User: The target is a DUF4160 domain-containing protein from Sphingomonadales.

Target sequence: MPVVFVDRGWRFHFYSNEGDPREPIHVHVAKRGIGDAKLWLYPEVTLADNHGLDARALRWIIEQVSLRRPEITSAWHEHFGTRDER

Starting nanobody, numbered sequentially along the chain: EVQLVESGGGLVKPGGSLRLSCAASGFTISEDTIAWFRQAPGKEREFVSAISLLGDLIYADSVKGRFTISRDNAKNSLYLQMNSLRAEDTAVYYCARLSQRITGYNEYYRFYWGQGTLVTVSS

Backbone model:
Amino acid sequence: MPVVFVDRGWRFHFYSNEGDPREPIHVHVAKRGIGDAKLWLYPEVTLADNHGLDARALRWIIEQVSLRRPEITSAWHEHFGTRDER
Amino acid sequence: EVQLVESGGGLVKPGGSLRLSCAASGFTISEDTIAWFRQAPGKEREFVSAISLLGDLIYADSVKGRFTISRDNAKNSLYLQMNSLRAEDTAVYYCARLSQRITGYNEYYRFYWGQGTLVTVSS
């Protein structure tokens, strides 16, 4: 489970064994005991899936992913690009 | 209507300091996420620092301990104090406003950018 960064107990990460690099670029965000979400990065940072998070948490999460979108994008390509043949 | 005007860039030697300013108009700086980004020649624009909607100060790892973000709500202005500057800090620095949009199923942030101010760190 590659972690891109952690902030205030929220882990922003990928699943390495998801088995589908063909999905559009996305990030998973989770906090123990609170919940988790999946976010698409393009064309805008938007919610794909939500388990247990309220509107305030989601707003903050979308803000963080939006601010760090280049960093997350680079990490995605570094991680999943090593699995692609070309 | 919405304007962000950066200033304070210049040429500085490694180890030096600069203070950047961003004067905002057309919105109240304390009501949106406000941030600094930078773009070095031939590279993508990257996050430097922000003041979150909740008031938290956020820094990219590469600048933690060296840069300090602040704002003055009375002057509707954002600042970046840059200390211990290095050659790799050379870039055009942009002030950015992140304005939240909510439409039906979509909640996202729209970016508004200033024109940028050049910081050159060179011997």
């Amino acid at each position: 489970m590659p972690v891109v960064f952690v902030d205030r107990g929220w882990r922003f990460h990928f699943y390495s064994n998801e088995g589908d690099p063909r999905e559009p670029i996305h990030v998973h965000v989770a906090k123990r005991g609170i919940g988790d979400a999946k976010l698409w990065l393009y064309p805008e940072v938007t919610l794909a899936d939500n388990h247990g998070l309220d509107a305030r948490a989601l707003r903050w999460i979308i803000e963080q992913v939006s601010l760090r979108r280049p960093e997350i994008t680079s990490a995605w390509h570094e991680h999943f690009g090593t699995r692609d043949e070309r | 209507e919405v304007q962000l005007v950066e200033s304070g860039g210049g040429l500085v030697k490694p180890g030096g300091s600069l203070r950047l300013s961003c004067a905002a108009s057309g919105f109240t700086i304390s009501e949106d996420t406000i941030a600094w980004f930078r773009q070095a020649p031939g590279k993508e624009r990257e996050f430097v620092s922000a003041i979150s909607l909740l008031g938290d100060l956020i820094y990219a790892d590469s600048v933690k301990g060296r840069f300090t973000i602040s704002r003055d709500n009375a002057k509707n202005s954002l600042y970046l104090q840059m200390n211990s500057l290095r050659a790799e800090d050379t870039a055009v620095y942009y002030c950015a406003r992140l304005s939240q949009r909510i439409t039906g199923y979509n909640e996202y942030y729209r970016f508004y950018w200033g024109q940028g101010t050049l910081v050159t760190v060179s011997s």

Every verdict on binding comes from a predicted interface, so structures and outcomes alike are computed rather than measured.

What does the nanobody swap Y108D do in the first round?

Model: Y108D is predicted to weaken binding, so the starting design remains the reference. Tyr108 in CDR3 rests against target Glu44, whereas the aspartate variant has no reliable placement. Losing the ring and bringing two negative charges together may both hurt.

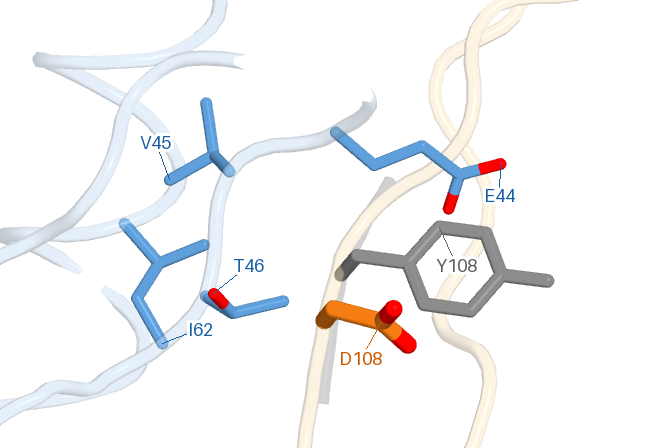
Y108D, with the old side chain gray, the new one orange, and target Glu44, Val45, Thr46 and Ile62 blue. Only one of the repeated predictions is pictured each time, with dashes for its possible hydrogen bonds; the text follows the consensus of the predictions, so the two can differ.

User: What about Y109F, next door?

Model: The calculation favors Y109F, which becomes the reference. Phenylalanine keeps the packing against target Ile62 and Glu63 but gives up tyrosine's hydrogen bond to the target's Arg59 backbone. Binder Glu107 now packs against Arg59, while binder Ser52 loses its hydrogen bond to Glu63. The hydroxyl appears dispensable.

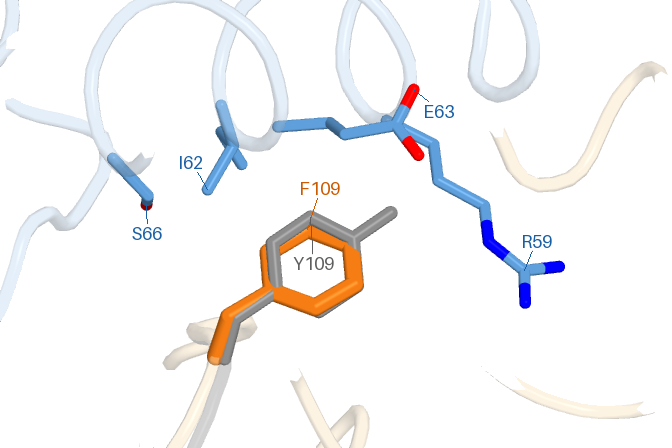
Y109F beside target Arg59, Ile62, Glu63 and Ser66.

User: And E107P with F109Y?

Model: This pair is disfavored. Glu107 lies against target Arg59 and Ile62, while proline only grazes Val45, Thr46 and Ile62. Tyr109 keeps the ring's contacts and adds target Ser66, but binder Gln100 stops packing against Arg59. Removing an acid near that arginine may contribute, though neither swap is isolated here.

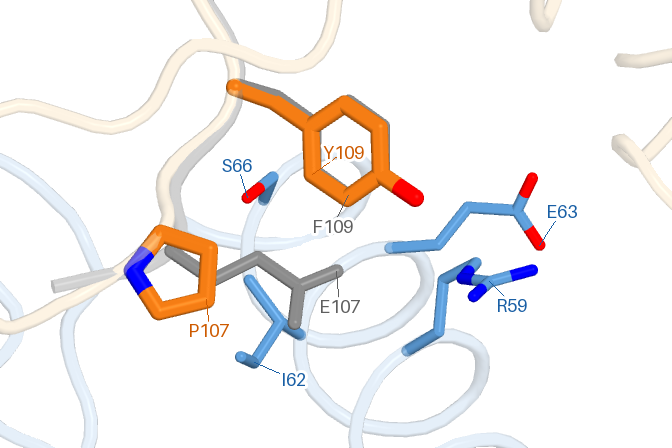
E107P and F109Y with target Arg59, Ile62, Glu63 and Ser66.

User: How does L98F fare?

Model: It is predicted to weaken binding greatly. Leu98 in CDR3 meets target Leu67, and with phenylalanine the complex cannot be modelled confidently. The rigid ring is probably too bulky for this hydrophobic contact.

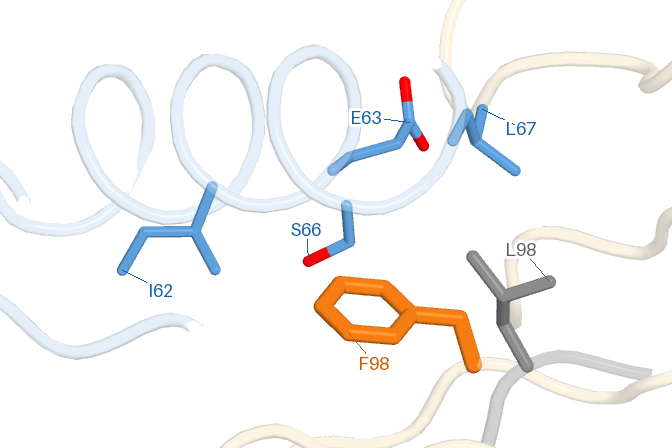
L98F near target Ile62, Glu63, Ser66 and Leu67.

User: What happens with L54I and F111H?

Model: Together they are strongly disfavored. Ile54 in CDR2 packs against target Trp60, which leucine only brushes, and His111 in CDR3 keeps phenylalanine's contact with target Ser66. Binder Glu107 loses its packing against target Arg59, but these contacts hardly explain so large a drop.

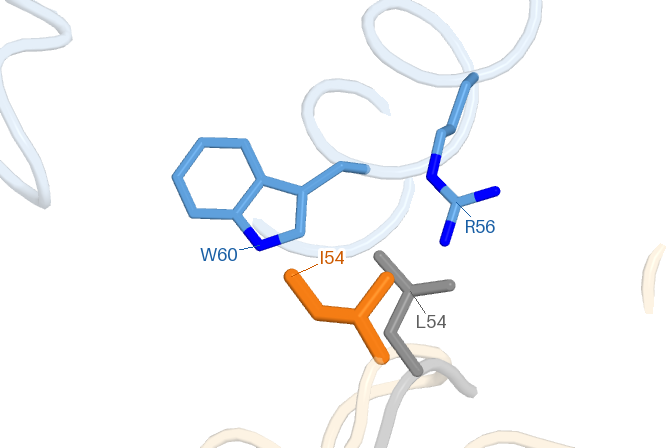
L54I with target Arg56 and Trp60.

User: And S52T with F109R?

Model: Predicted binding weakens sharply, and no dependable pose emerges. In the reference, Ser52 in CDR2 scarcely reaches target Glu63, while Phe109 covers Ile62 and Glu63. Arginine may suit that surface poorly and repel target Arg59, though threonine could share the blame.

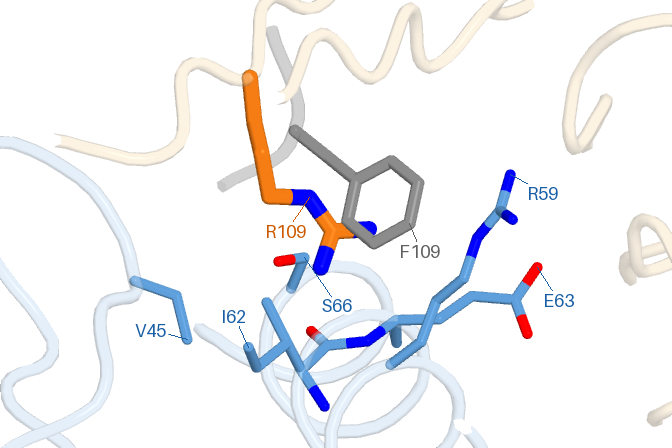
F109R, overlaid on the earlier pose, with target Val45, Arg59, Ile62, Glu63 and Ser66.

User: What does I58Y do?

Model: I58Y is predicted to strengthen binding and joins the reference. Ile58 in CDR2 only skims the target, whereas tyrosine packs against target Arg8 and Gln64 and hydrogen-bonds to Arg8 and Trp60. The backbone of binder Leu57 also bonds to Arg8, and binder Phe109 gains contact with target Arg59.

In exchange, binder Leu53 loses its packing against Arg59 and its backbone bond to target Glu63, and binder Asp56 stops packing against Arg8. Tyrosine's reach and polar tip seem to outweigh those losses.

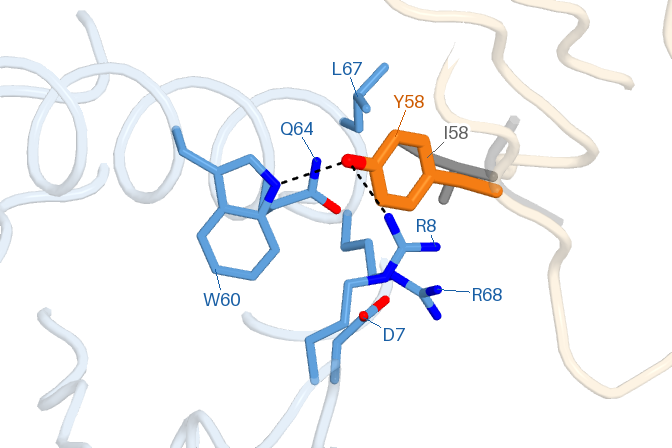
I58Y among target Asp7, Arg8, Trp60, Gln64, Leu67 and Arg68.

User: How about Q100L with N106V?

Model: The calculation favors this CDR3 pair, and both carry forward into the reference. Leucine, like glutamine, lies against target Arg59, while valine settles onto target Thr46, which asparagine hardly reaches. Binder Glu107 gains a salt bridge to Arg59 and loses its packing against target Ile62. Nonpolar side chains may suit arginine's carbon stem and threonine's methyl group, but neither swap can be credited alone.

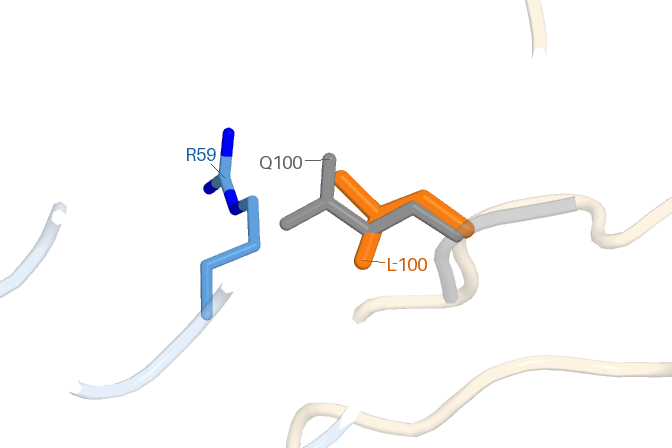
Q100L beside target Arg59.

User: What comes of A35H?

Model: It is heavily disfavored. Ala35 in CDR1 sits just within reach of target Leu67, and the histidine variant finds no convincing placement. There is probably too little room for a polar ring.

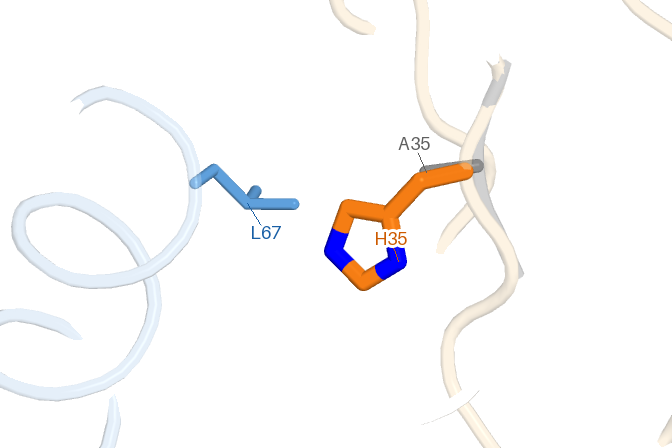
A35H, overlaid on the earlier pose, with target Leu67.

User: And L57T?

Model: Predicted binding is essentially unchanged, so the reference keeps Leu57. Either residue hydrogen-bonds to target Arg8 through its backbone, which likely explains why the side chain matters little.

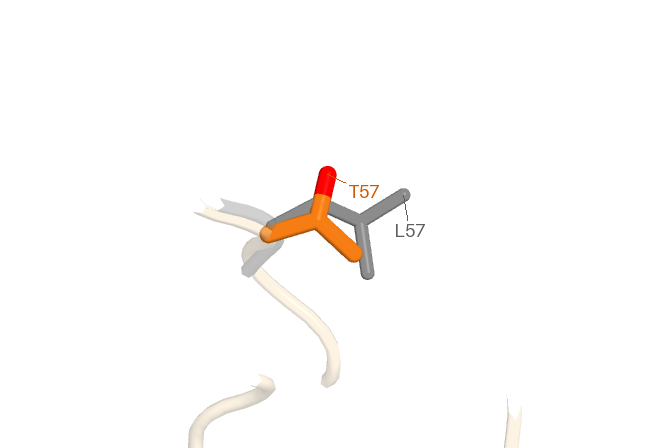
L57T, with no target residue close enough to draw.

User: What about a round combining I102L and Y108L?

Model: That combination is predicted to weaken binding. Ile102 in CDR3 brushes target Arg59, while Leu102 makes no lasting contact. Leu108 still meets target Glu44, although it may cover that surface less well than a ring. Either swap could be responsible.

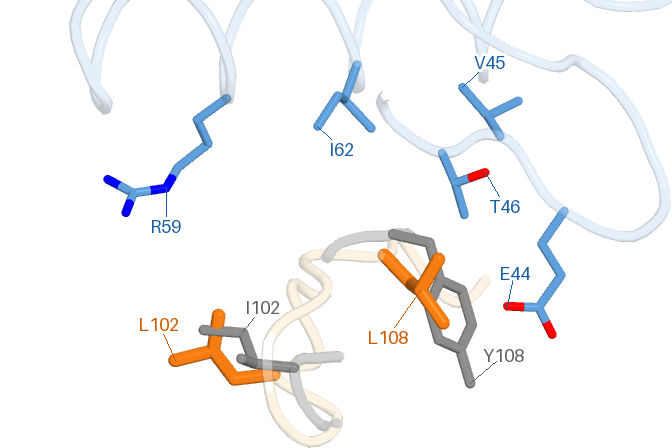
I102L and Y108L with target Glu44, Val45, Thr46, Arg59 and Ile62.

User: And Y59N with Y108F?

Model: The calculation has no clear preference, and the reference stands. Binder position 59 only grazes target Arg68 with either side chain, and Phe108 preserves the packing against target Glu44. This suggests that Tyr108's hydroxyl adds little.

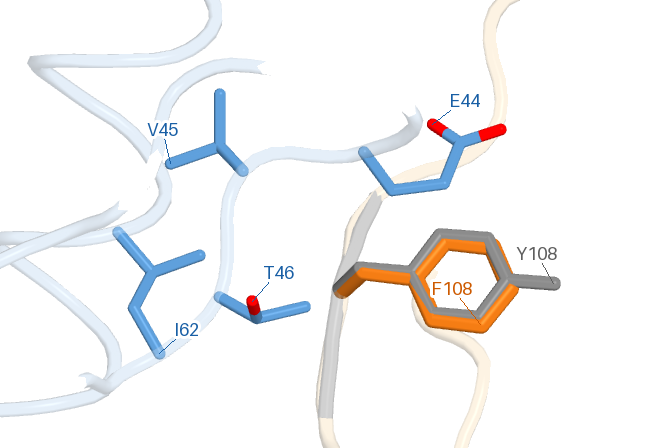
Y108F near target Glu44, Val45, Thr46 and Ile62.

User: How does L98W turn out?

Model: L98W is strongly disfavored. Leucine's contact with target Leu67 gives way to a complex with no trustworthy pose. As with phenylalanine, crowding is the likely cause.

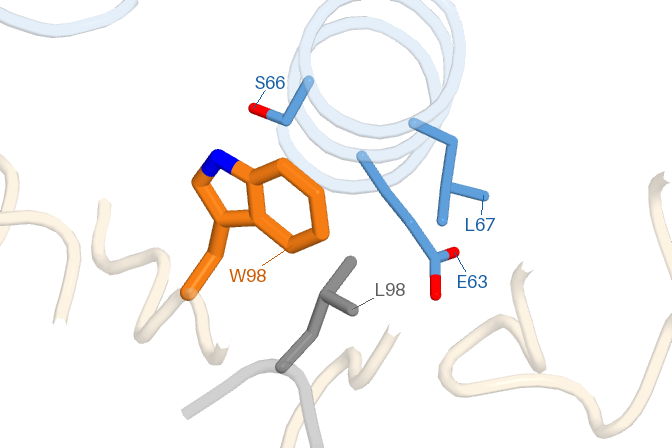
L98W with target Glu63, Ser66 and Leu67.

User: What do F109Y and F111A do together?

Model: They are predicted to weaken binding substantially. Tyr109 trades packing against target Arg59 for a hydrogen bond to its backbone, while keeping target Ile62 and Glu63. Ala111 loses Phe111's contact with target Ser66. The lost ring plausibly matters, but tyrosine at 109 is also the less favored residue in the second round.

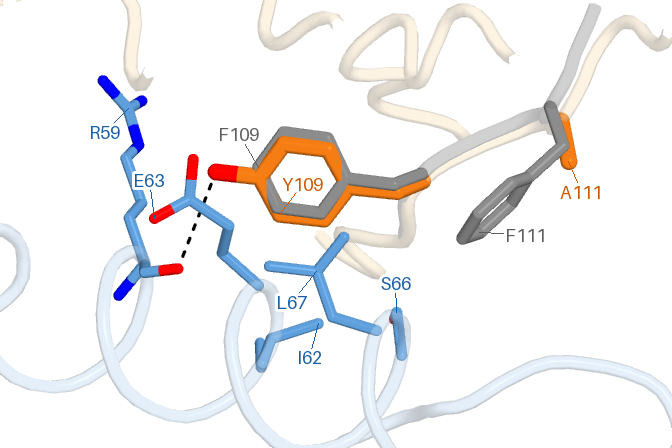
F109Y and F111A with target Arg59, Ile62, Glu63, Ser66 and Leu67.

User: And F111P?

Model: The calculation strongly disfavors it and yields no confident placement. Proline removes the aromatic ring that lies against target Ser66 and constrains the backbone, so both packing and CDR3 shape may suffer.

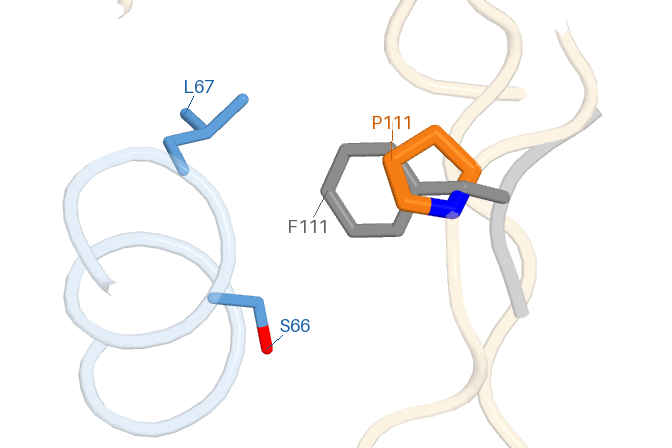
F111P, overlaid on the earlier pose, with target Ser66 and Leu67.

User: What is the effect of T33Q?

Model: Predicted binding becomes much weaker. Thr33 in CDR1 both packs against and hydrogen-bonds to target Glu63. Glutamine keeps the packing and reaches target Leu67 but loses the bond, while binder Asp56 gains a salt bridge to target Arg8. These gains apparently cannot replace a short, well-placed hydroxyl side chain.

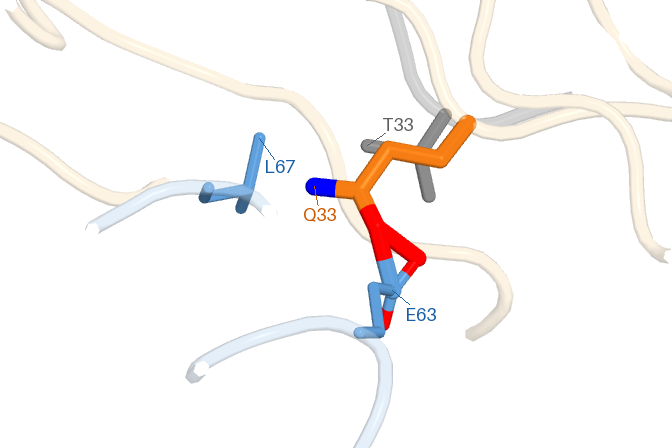
T33Q beside target Glu63 and Leu67.

User: How about L57T with I102T?

Model: Predicted binding stays about level, and the reference is retained. Thr57 keeps the backbone bond to target Arg8, while Thr102 loses isoleucine's faint touch on target Arg59, which seems to count for little.

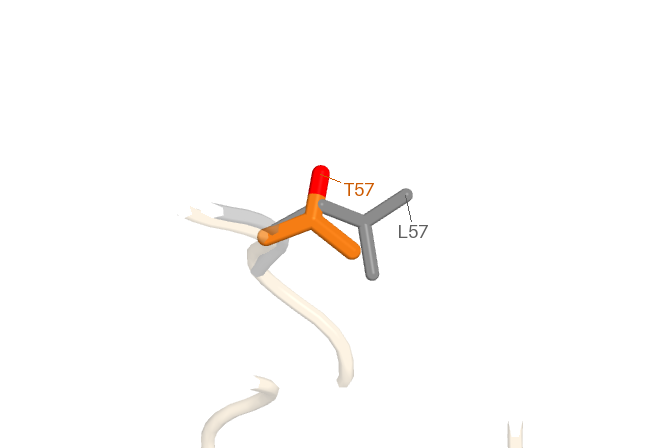
L57T, shown with no target residue in drawing range.

User: Which design is best overall, and what does this target want?

Model: The best carries I58Y, Q100L, N106V and Y109F, and is predicted to bind far more strongly than the start, with a confidently modelled interface.

Final sequence: EVQLVESGGGLVKPGGSLRLSCAASGFTISEDTIAWFRQAPGKEREFVSAISLLGDLYYADSVKGRFTISRDNAKNSLYLQMNSLRAEDTAVYYCARLSLRITGYVEYFRFYWGQGTLVTVSS

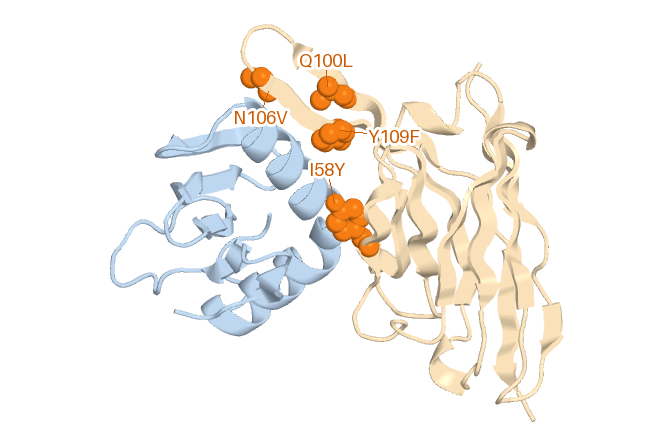
The whole final complex, with the target pale blue, the binder pale orange and the side chains that differ from the start as orange spheres.

The predictions favor a snug hydrophobic surround for Leu67 on the target's helix, supplied by binder Phe37, Phe47, Ala50 and Leu98. Along that helix, binder Thr33 hydrogen-bonds to Glu63, Phe109 covers target Arg59, Ile62 and Glu63, and Phe111 meets target Ser66. Arg59 also takes nonpolar packing from binder Leu100 and a salt bridge from Glu107.

At the edges, the favored binder has tyrosine at 58 to reach target Arg8, Trp60 and Gln64, valine at 106 against target Thr46, and an aromatic ring at 108 against target Glu44. Binder positions 57, 59 and 102 appear more tolerant.

The calculation argues against aromatic bulk at 98, histidine at 35, glutamine at 33 and aspartate at 108. Every variant that replaces Phe109 or Phe111 is also disfavored, although most of those carry a second swap.